# Fitting a nanobody to ribosomal protein bS6

A lone tryptophan sits on the beta sheet of our target, the small ribosomal subunit protein bS6 from the Terrabacteria group, amid aliphatic, aromatic and charged side chains.

Target: MRKYETVFIVNPDLDDEATEAVVEKILDTINNTKGEVVKADKWGTKKLAYEVQDYKAGYYTVVNFKGEAETVDELERVYRITDTILKFLILKDEE

Starting nanobody: DVQLQASGGGSVQAGGSLRLSCVASQNVSNFELMGWYRQVPGSQRERVALIFGGIAAYAGSVEGRFTISRDNAKNSIYLQMNNLKPEDSAVYYCRAYRGRNYWGQGTQVTVSS

A model of the two together, with the target as the first chain:
């Protein structure tokens, strides 16, 4: 198994229950593909400093995990089909 | 290749402020993710602040006190640290990611009570 890190941003307009369901879906994807979640940091909804009219926000989660190639492939597939995930990145965690 | 140079650490009394700087050898707008991390000897490196998706995010322990920012003209990212606490003492590292990780050398922050 290789070490990975993934960061993803969930739609901030979801309520707490829906947000937790999205995060759990991602964690389950890792665990169900012979991966192992090492650490999950739920940083919550974050805003840029904004002026009156425009800002960007999102619910940030960062996960350290171990996995196989199938883990990463399935995680990427799930990210791409989950409309409530606004942005994601999967990084190799270098030793 | 990318090189990151971190600076701005030092000793400060509790309640004080410091500003860390990280200068990159290429445009900081080219990175998919940038951030600041910290490490106390004997512990795992801890995520402090990130810029990803155009949004800054912070660990709960520093939110409201620390501000990460980016200056594209100076190829730099910064961490403004206000209301510092002894538990903020650590070596701070900047990070950038584009296809691979790039790390700066650490800069020591020491906060006295």
């Amino acid at each position: 198994m290789r070490k990975y890190e993934t960061v993803f941003i969930v739609n901030p307009d979801l309520d707490d229950e829906a947000t937790e369901a999205v995060v759990e879906k991602i964690l389950d994807t890792i665990n169900n593909t012979k991966g192992e979640v090492v650490k999950a940091d739920k940083w919550g909804t974050k805003k840029l400093a904004y002026e009156v009219q425009d800002y960007k926000a999102g619910y940030y989660t960062v996960v350290n995990f171990k996995g196989e190639a199938e883990t990463v492939d399935e995680l990427e597939r799930v990210y791409r089909i989950t409309d409530t995930i606004l942005k994601f990145l999967i990084l190799k965690d270098e030793e | 290749d990318v090189q990151l140079q971190a600076s701005g650490g030092g000793s400060v009394q509790a309640g004080g402020s410091l500003r860390l700087s990280c200068v990159a050898s290429q445009n900081v707008s080219n990175f998919e993710l940038m951030g600041w991390y910290r490490q106390v000897p004997g512990s795992q490196r801890e995520r402090v602040a990130l810029i990803f998706g155009g949004i800054a995010a912070y660990a709960g322990s520093v939110e409201g006190r620390f501000t990460i920012s980016r200056d594209n003209a100076k190829n730099s990212i910064y961490l403004q640290m206000n209301n510092l606490k002894p538990e903020d003492s650590a070596v701070y590292y900047c990070r950038a990611y584009r296809g691979r990780n790039y790390w700066g050398q650490g800069t020591q922050v020491t906060v006295s009570s």

Every structure and outcome here reflects a model's prediction of the interface, not an experiment. Numbering is sequential along each chain, without an antibody scheme, and residues are the binder's unless marked as the target's.

At the start, Arg47, Leu50, Ala57 and Ala59 surround that tryptophan, target Trp43. In CDR2, Phe52 lies against target Val7, Ile9, Tyr60, Lys87, Phe88 and Leu89, while Tyr97 in CDR3 covers target Leu89 and Leu91.

## 1. Phe52Gly and Tyr97Phe

Phe52Gly with Tyr97Phe: a worse predicted binder. The candidate cannot be placed reliably. Glycine removes the ring covering the hydrophobic patch around target Val7 and Ile9, probably a greater loss than the Tyr97 hydroxyl.

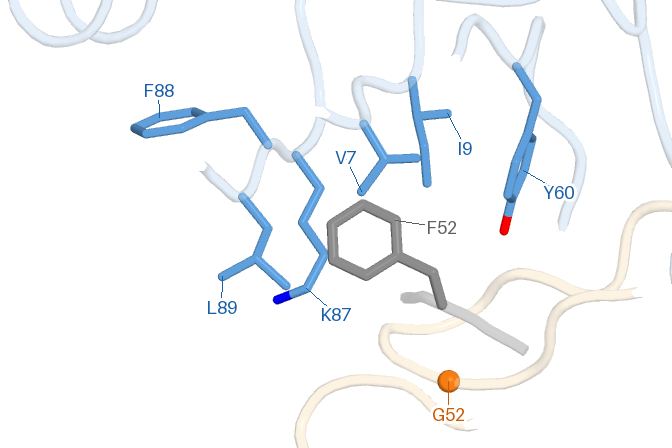
Phe52Gly laid onto the earlier pose, with the old side chain gray, the new residue orange and target residues, including Val7, Ile9 and Tyr60, blue. The close-ups each come from a single predicted structure, whose polar contacts are dashed; only those that persist from model to model count as bonds in the text.

## 2. Leu50Thr and Gly53Tyr

Once Leu50Thr and Gly53Tyr enter CDR2, predicted binding is neither tighter nor weaker. Position 50 trades packing against target Trp43 for a hydrogen bond to target Tyr60, and Tyr53 leans on target Lys87, which glycine only grazed. Gains and losses may cancel.

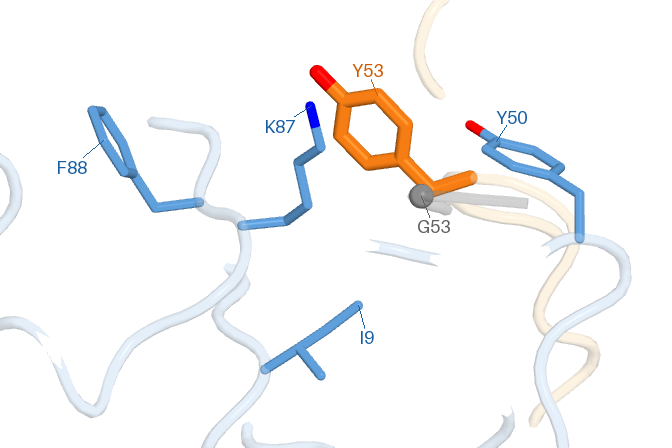
Gly53Tyr with target Ile9, Tyr50, Lys87 and Phe88.

## 3. Phe52Met, Ala57Thr and Tyr97Asn

Should the binder carry Phe52Met, Ala57Thr and Tyr97Asn, its predicted affinity falls sharply. No dependable pose emerges. Two rings leave hydrophobic surfaces, and threonine may crowd target Trp43 and Tyr60, but these effects cannot be separated.

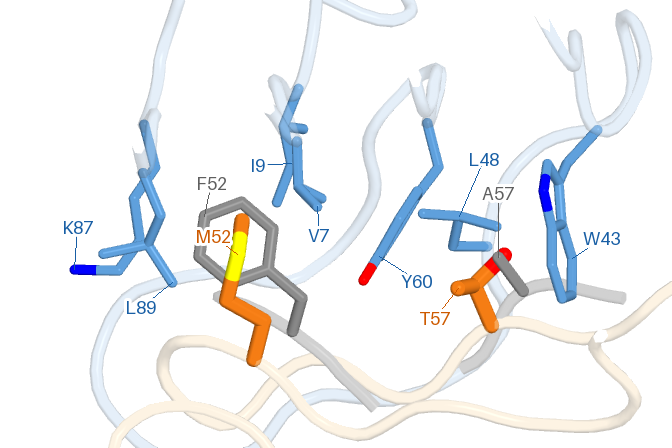
Phe52Met and Ala57Thr with target Ile9, Trp43 and Tyr60.

## 4. Gly54Leu, Ala56Pro and Tyr97Met

The swaps are Gly54Leu, Ala56Pro and Tyr97Met, and modelled affinity drops steeply. The binding geometry is uncertain. Gly54 and Ala56 only brushed the target, so their replacements may distort CDR2, while methionine lacks the flat face that Tyr97 offered the target's leucines.

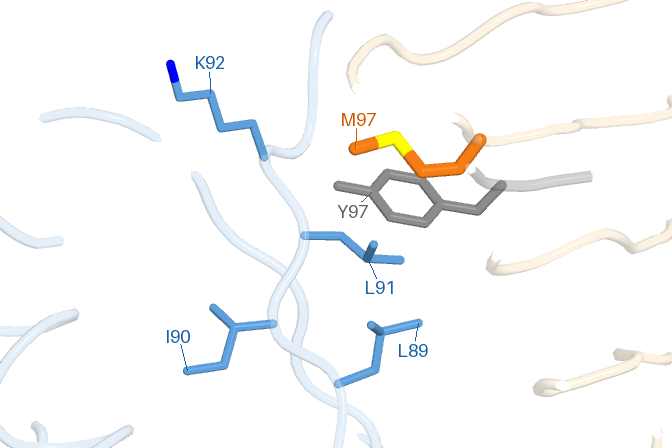
Tyr97Met with target Leu89 through Lys92.

## 5. Gly53Met and Tyr97Leu

For Gly53Met with Tyr97Leu, the computed verdict is strongly detrimental. There is no trustworthy pose to inspect. Since position 53 has already accepted tyrosine, suspicion falls on position 97, where hydrophobicity alone may not suffice.

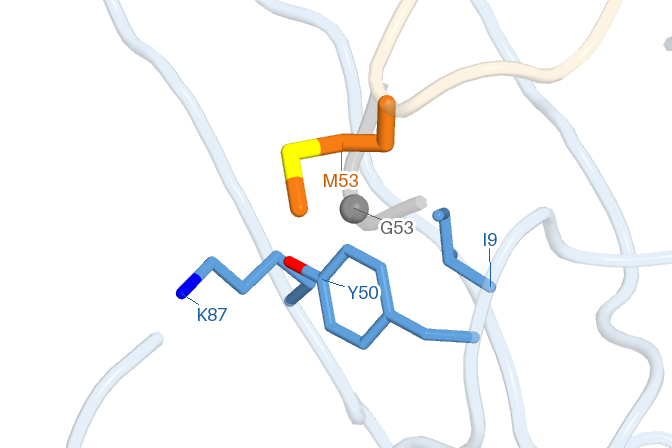
Gly53Met with target Ile9, Tyr50 and Lys87.

## 6. Leu50Val and Tyr97Arg

Carrying Leu50Val and Tyr97Arg, the candidate is predicted to bind worse than the working design. Its placement is unresolved. Valine shortens a side chain that reached target Trp43, and arginine's charge probably suits target Leu89 and Leu91 poorly.

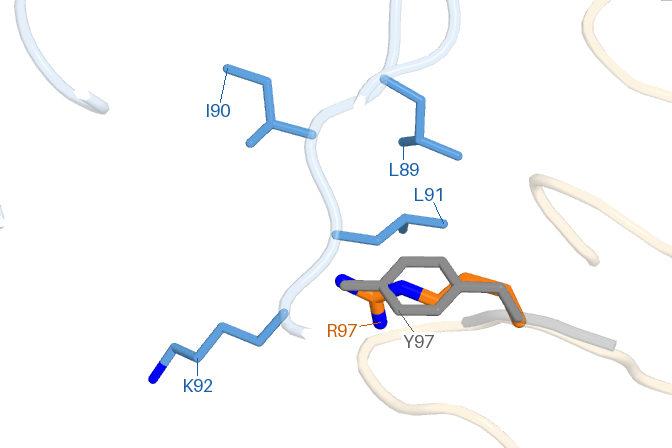
Tyr97Arg with target Leu89 through Lys92.

## 7. Phe52Tyr and Tyr97Phe

Phe52Tyr with Tyr97Phe: essentially no change in predicted binding. Both rings keep their packing partners, and Tyr52 hydrogen-bonds to the backbone of target Phe88 and Leu89, though its own backbone bond to target Tyr60 goes. Position 97 appears to need its ring more than its hydroxyl.

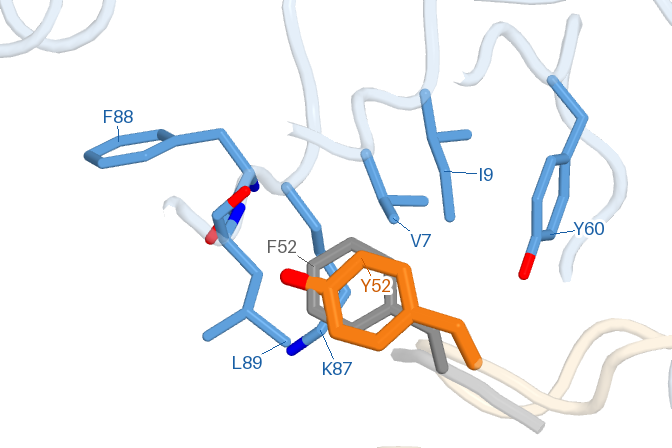
Phe52Tyr with target Tyr60, Phe88 and Leu89.

## 8. Leu50Tyr and Ile55Thr

Once Leu50Tyr and Ile55Thr are introduced, the modelled binder is about as tight as before. Tyr50 keeps target Trp43, reaches target Val62 and, along with Tyr37, hydrogen-bonds to target Glu5. Thr55 bonds to the backbone of target Ala49 but loses target Lys46 and Lys56. The new polar bonds may only repay the cost of shedding water.

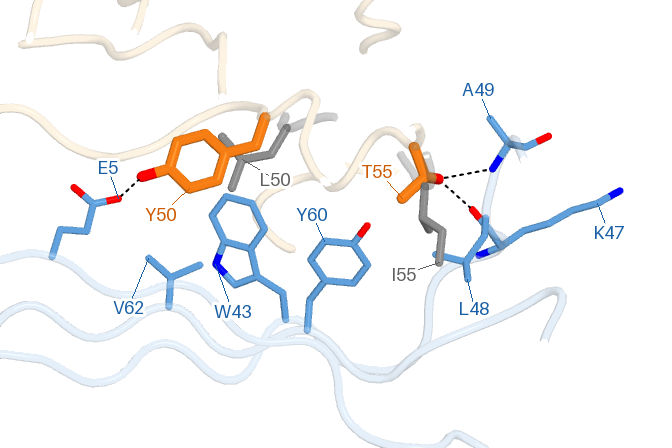
Ile55Thr and Leu50Tyr with target Glu5, Trp43 and Ala49.

## 9. Ile55Val and Ala59Leu

Should the binder carry Ile55Val and Ala59Leu, its affinity is expected to hold steady. Valine touches fewer residues but retains target Leu48 and Tyr60, perhaps the ones that matter. Leu59 merely skims target Trp43, where alanine sat snugly.

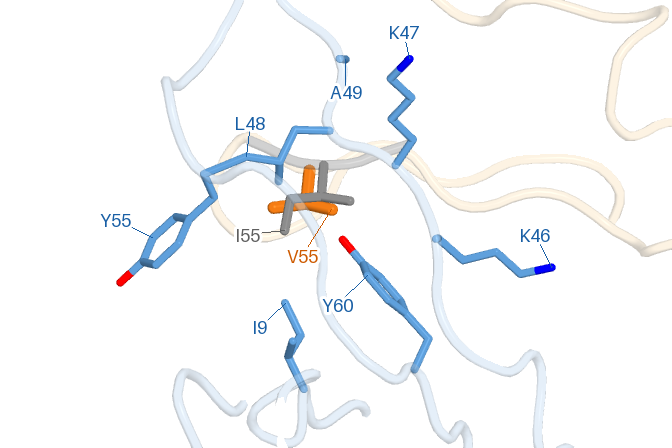
Ile55Val with target Lys46, Leu48 and Tyr60.

## 10. Leu50Ile, Ala56Glu and Ala57Val

CDR2 takes Leu50Ile, Ala56Glu and Ala57Val, and computed affinity stays about level. Position 50 shifts from target Trp43 to target Tyr60, which Ile55 releases. Glu56 meets target Ala49 and Val57 adds target Lys46, so packing seems rearranged without being improved.

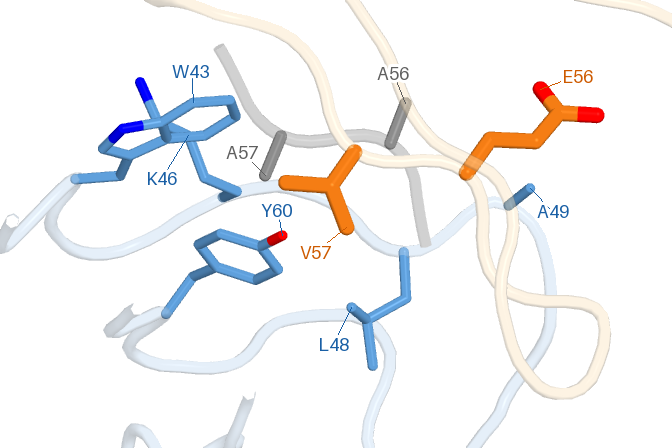
Ala57Val and Ala56Glu with target Trp43, Lys46 and Ala49.

## 11. Gly53Pro and Gly54Arg

For Gly53Pro with Gly54Arg, the predicted effect is inconsequential. Proline, like glycine, only grazes the target, and arginine finds no lasting partner. Elsewhere, Phe52 loses its packing with target Tyr60, perhaps offset by gains such as Leu33 reaching target Leu91.

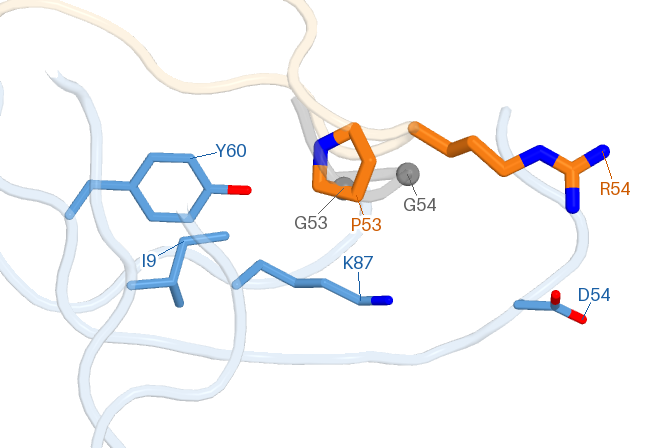
Gly53Pro and Gly54Arg with target Ile9, Asp54, Tyr60 and Lys87.

## 12. Glu32Leu and Leu50Glu

Carrying Glu32Leu and Leu50Glu, the candidate is predicted to bind better, and it replaces the starting sequence as the working design. In CDR1, Leu32 rests on target Leu89 as glutamate did, plausibly a better hydrophobic match. Glu50 leaves target Trp43 to hydrogen-bond with target Tyr60, but sits near the like charge of target Glu5. Arg47 also loses its bonds to target Asp41 and Asn64, so the contacts explain the gain only partly.

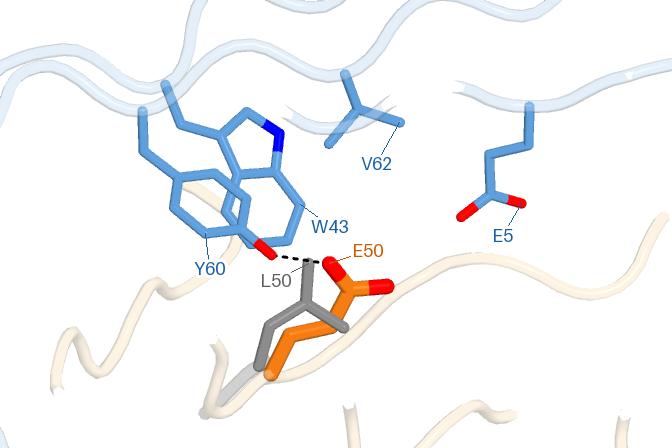
Leu50Glu with target Glu5, Trp43, Tyr60 and Val62.

## 13. Ile51Tyr, Gly54Tyr and Tyr97Trp

Ile51Tyr, Gly54Tyr and Tyr97Trp: a much worse predicted binder, with no settled pose. In the working design, Ile51 has no stable target contact, while Gly54 now makes a backbone-to-backbone hydrogen bond with target Ala49. Added bulk could disrupt that pairing, and tryptophan may be too large at 97.

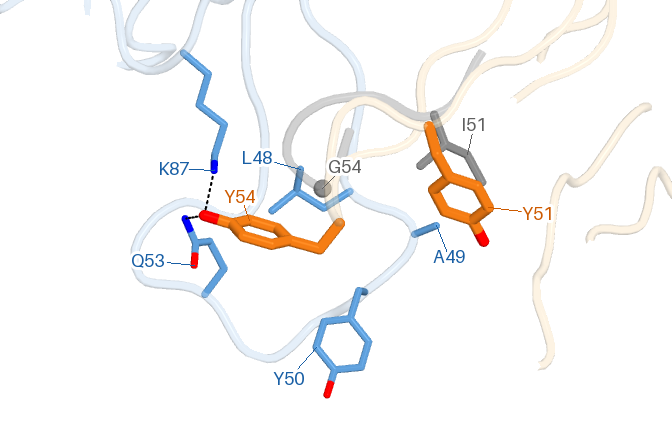
Gly54Tyr and Ile51Tyr with target Leu48, Ala49 and Tyr50.

## 14. Leu32Val, Ile55Phe and Arg95Ser

Once Leu32Val, Ile55Phe and Arg95Ser are introduced, modelled binding becomes far weaker and the pose unreliable. Serine cannot replace the Arg95 salt bridge to target Glu5. Phenylalanine may also overfill the space among target Ile9, Leu48 and Tyr60, and valine may fall short of target Leu89.

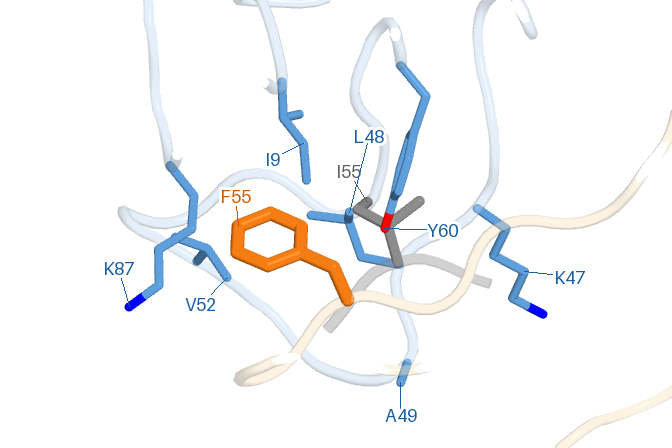
Ile55Phe with target Ile9, Leu48 and Tyr60.

## 15. Ile51Leu and Tyr58Val

Should the binder carry Ile51Leu and Tyr58Val, its predicted affinity rises, and both swaps are kept. Leu51 just reaches target Tyr50, and Val58 brushes target Trp43 and Lys46 as tyrosine did. The benefit may be indirect: Arg47 regains its bonds to target Asp41 and Asn64, and Glu50 settles against target Tyr60.

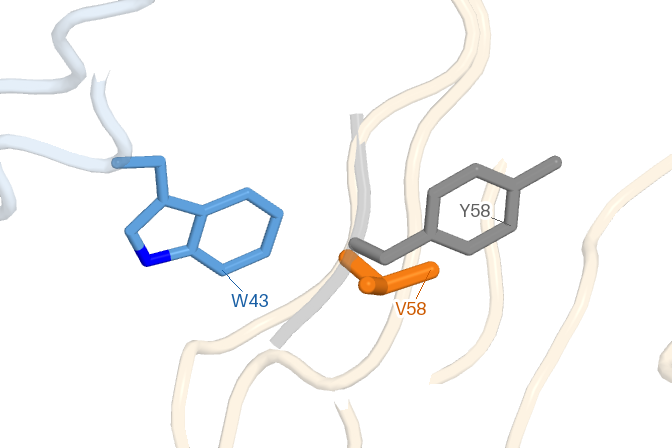
Tyr58Val with target Trp43.

## 16. Met34Leu, Phe52Tyr and Ile55Leu

For Met34Leu, Phe52Tyr and Ile55Leu, the computed verdict is strongly beneficial, and all three join the working design. Tyr52 keeps most of the ring's packing and hydrogen-bonds to the backbone of target Phe88. Leu55 holds similar neighbours, exchanging target Ala57 for target Gly58, while position 34 still has no lasting target contact. Framework Arg70 gains a salt bridge to target Glu51. Phe52Tyr was part of a neutral pair in candidate 7, so the gain may depend on the combination.

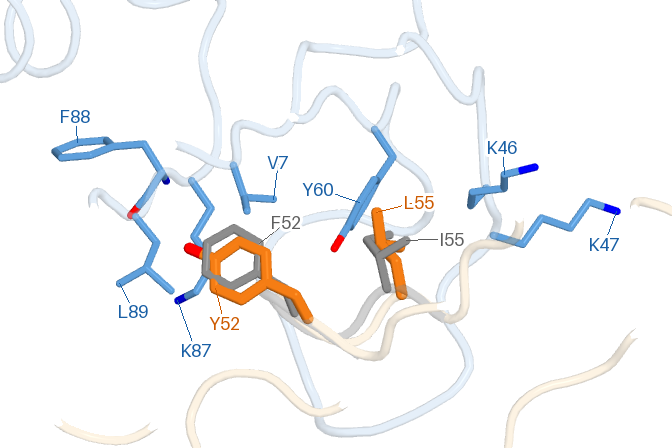
Ile55Leu and Phe52Tyr with target Val7, Lys46, Tyr60 and Phe88.

## 17. Gly54Tyr and Leu55Tyr

Carrying Gly54Tyr and Leu55Tyr, the candidate is expected to bind far worse than the working design. Both rings find packing, yet position 54 loses its backbone bond to target Tyr50, Leu51 leaves that same residue, and Gly53 loses its bond to target Tyr55. The bulk seems to pry CDR2 from the target's loop.

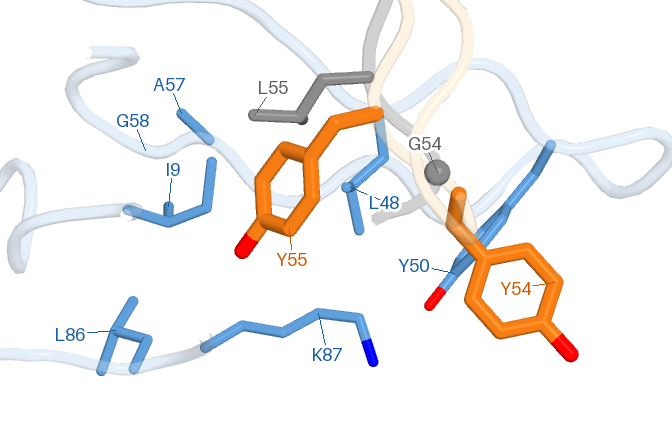
Leu55Tyr and Gly54Tyr with target Ile9, Leu48 and Tyr50.

## 18. Tyr52Leu, Ala59Phe and Tyr97Arg

Tyr52Leu, Ala59Phe and Tyr97Arg: a far worse binder in the prediction, and one that cannot be positioned with confidence. Removing both rings from around target Leu89 is the likely cause, although phenylalanine may also crowd target Trp43.

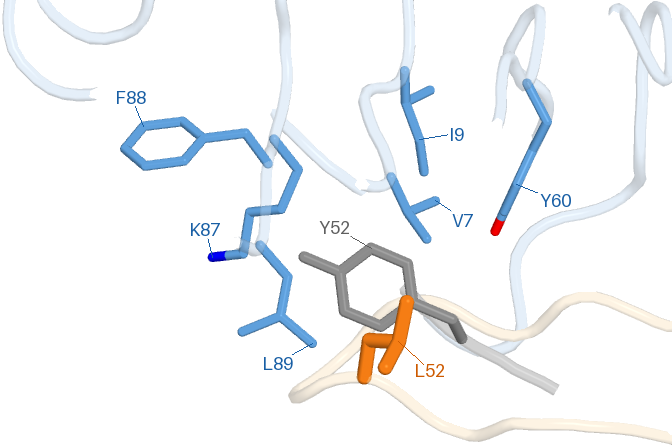
Tyr52Leu with target Val7, Ile9, Phe88 and Leu89.

## 19. Tyr52Phe, Gly54Glu and Leu55Ile

The binder takes Tyr52Phe, Gly54Glu and Leu55Ile, and predicted affinity falls a long way. Phe52 still packs but cannot bond to target Phe88, Glu54 loses the backbone pairing with target Ala49 and Tyr50, and Ile55 reaches fewer neighbours. The Arg70 salt bridge goes too, suggesting that this whole edge loosens.

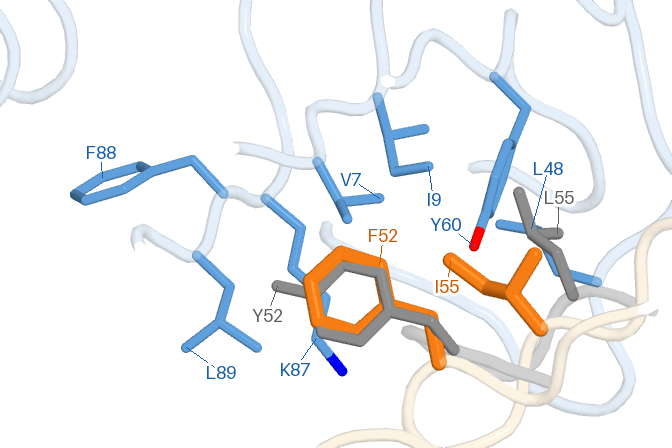
Tyr52Phe and Leu55Ile with target Ile9, Leu48, Tyr60 and Phe88.

## What this target wants

The best design is candidate 16, predicted to bind far better than the start and with a confidently modelled interface. It carries Glu32Leu, Met34Leu, Leu50Glu, Ile51Leu, Phe52Tyr, Ile55Leu and Tyr58Val.

Final nanobody: DVQLQASGGGSVQAGGSLRLSCVASQNVSNFLLLGWYRQVPGSQRERVAELYGGLAAVAGSVEGRFTISRDNAKNSIYLQMNNLKPEDSAVYYCRAYRGRNYWGQGTQVTVSS

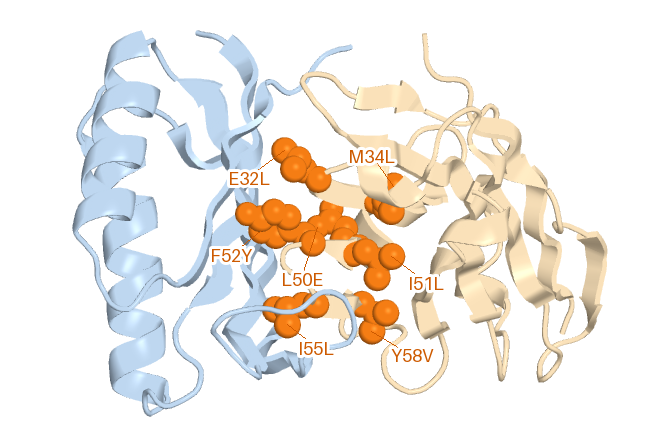
The final complex, with the target pale blue, the binder pale orange and the changed side chains as orange spheres.

The predictions favor two aromatic anchors: tyrosine at 52, covering target Val7 and Ile9 while bonding to the target backbone, and tyrosine or phenylalanine at 97, over target Leu89 and Leu91. Leucines at 32 and 33 extend that hydrophobic cover. Along the target's loop, they favor glycine at 54 for backbone pairing, with leucines at 51 and 55. Small residues suffice at 57 and 59 beside target Trp43, while position 50 tolerates varied chemistry.

The favored design also pairs charges: Arg47 with target Glu5 and Asp41, Arg95 with target Glu5, Arg70 with target Glu51, and Glu63 with target Lys46.

Because every candidate combines swaps, single-position lessons remain inferences. With that caution, the predictions argue against nonaromatic residues at 52 or 97, rings at 55, removing Arg95, and replacing Gly54 once its backbone pairs with the target.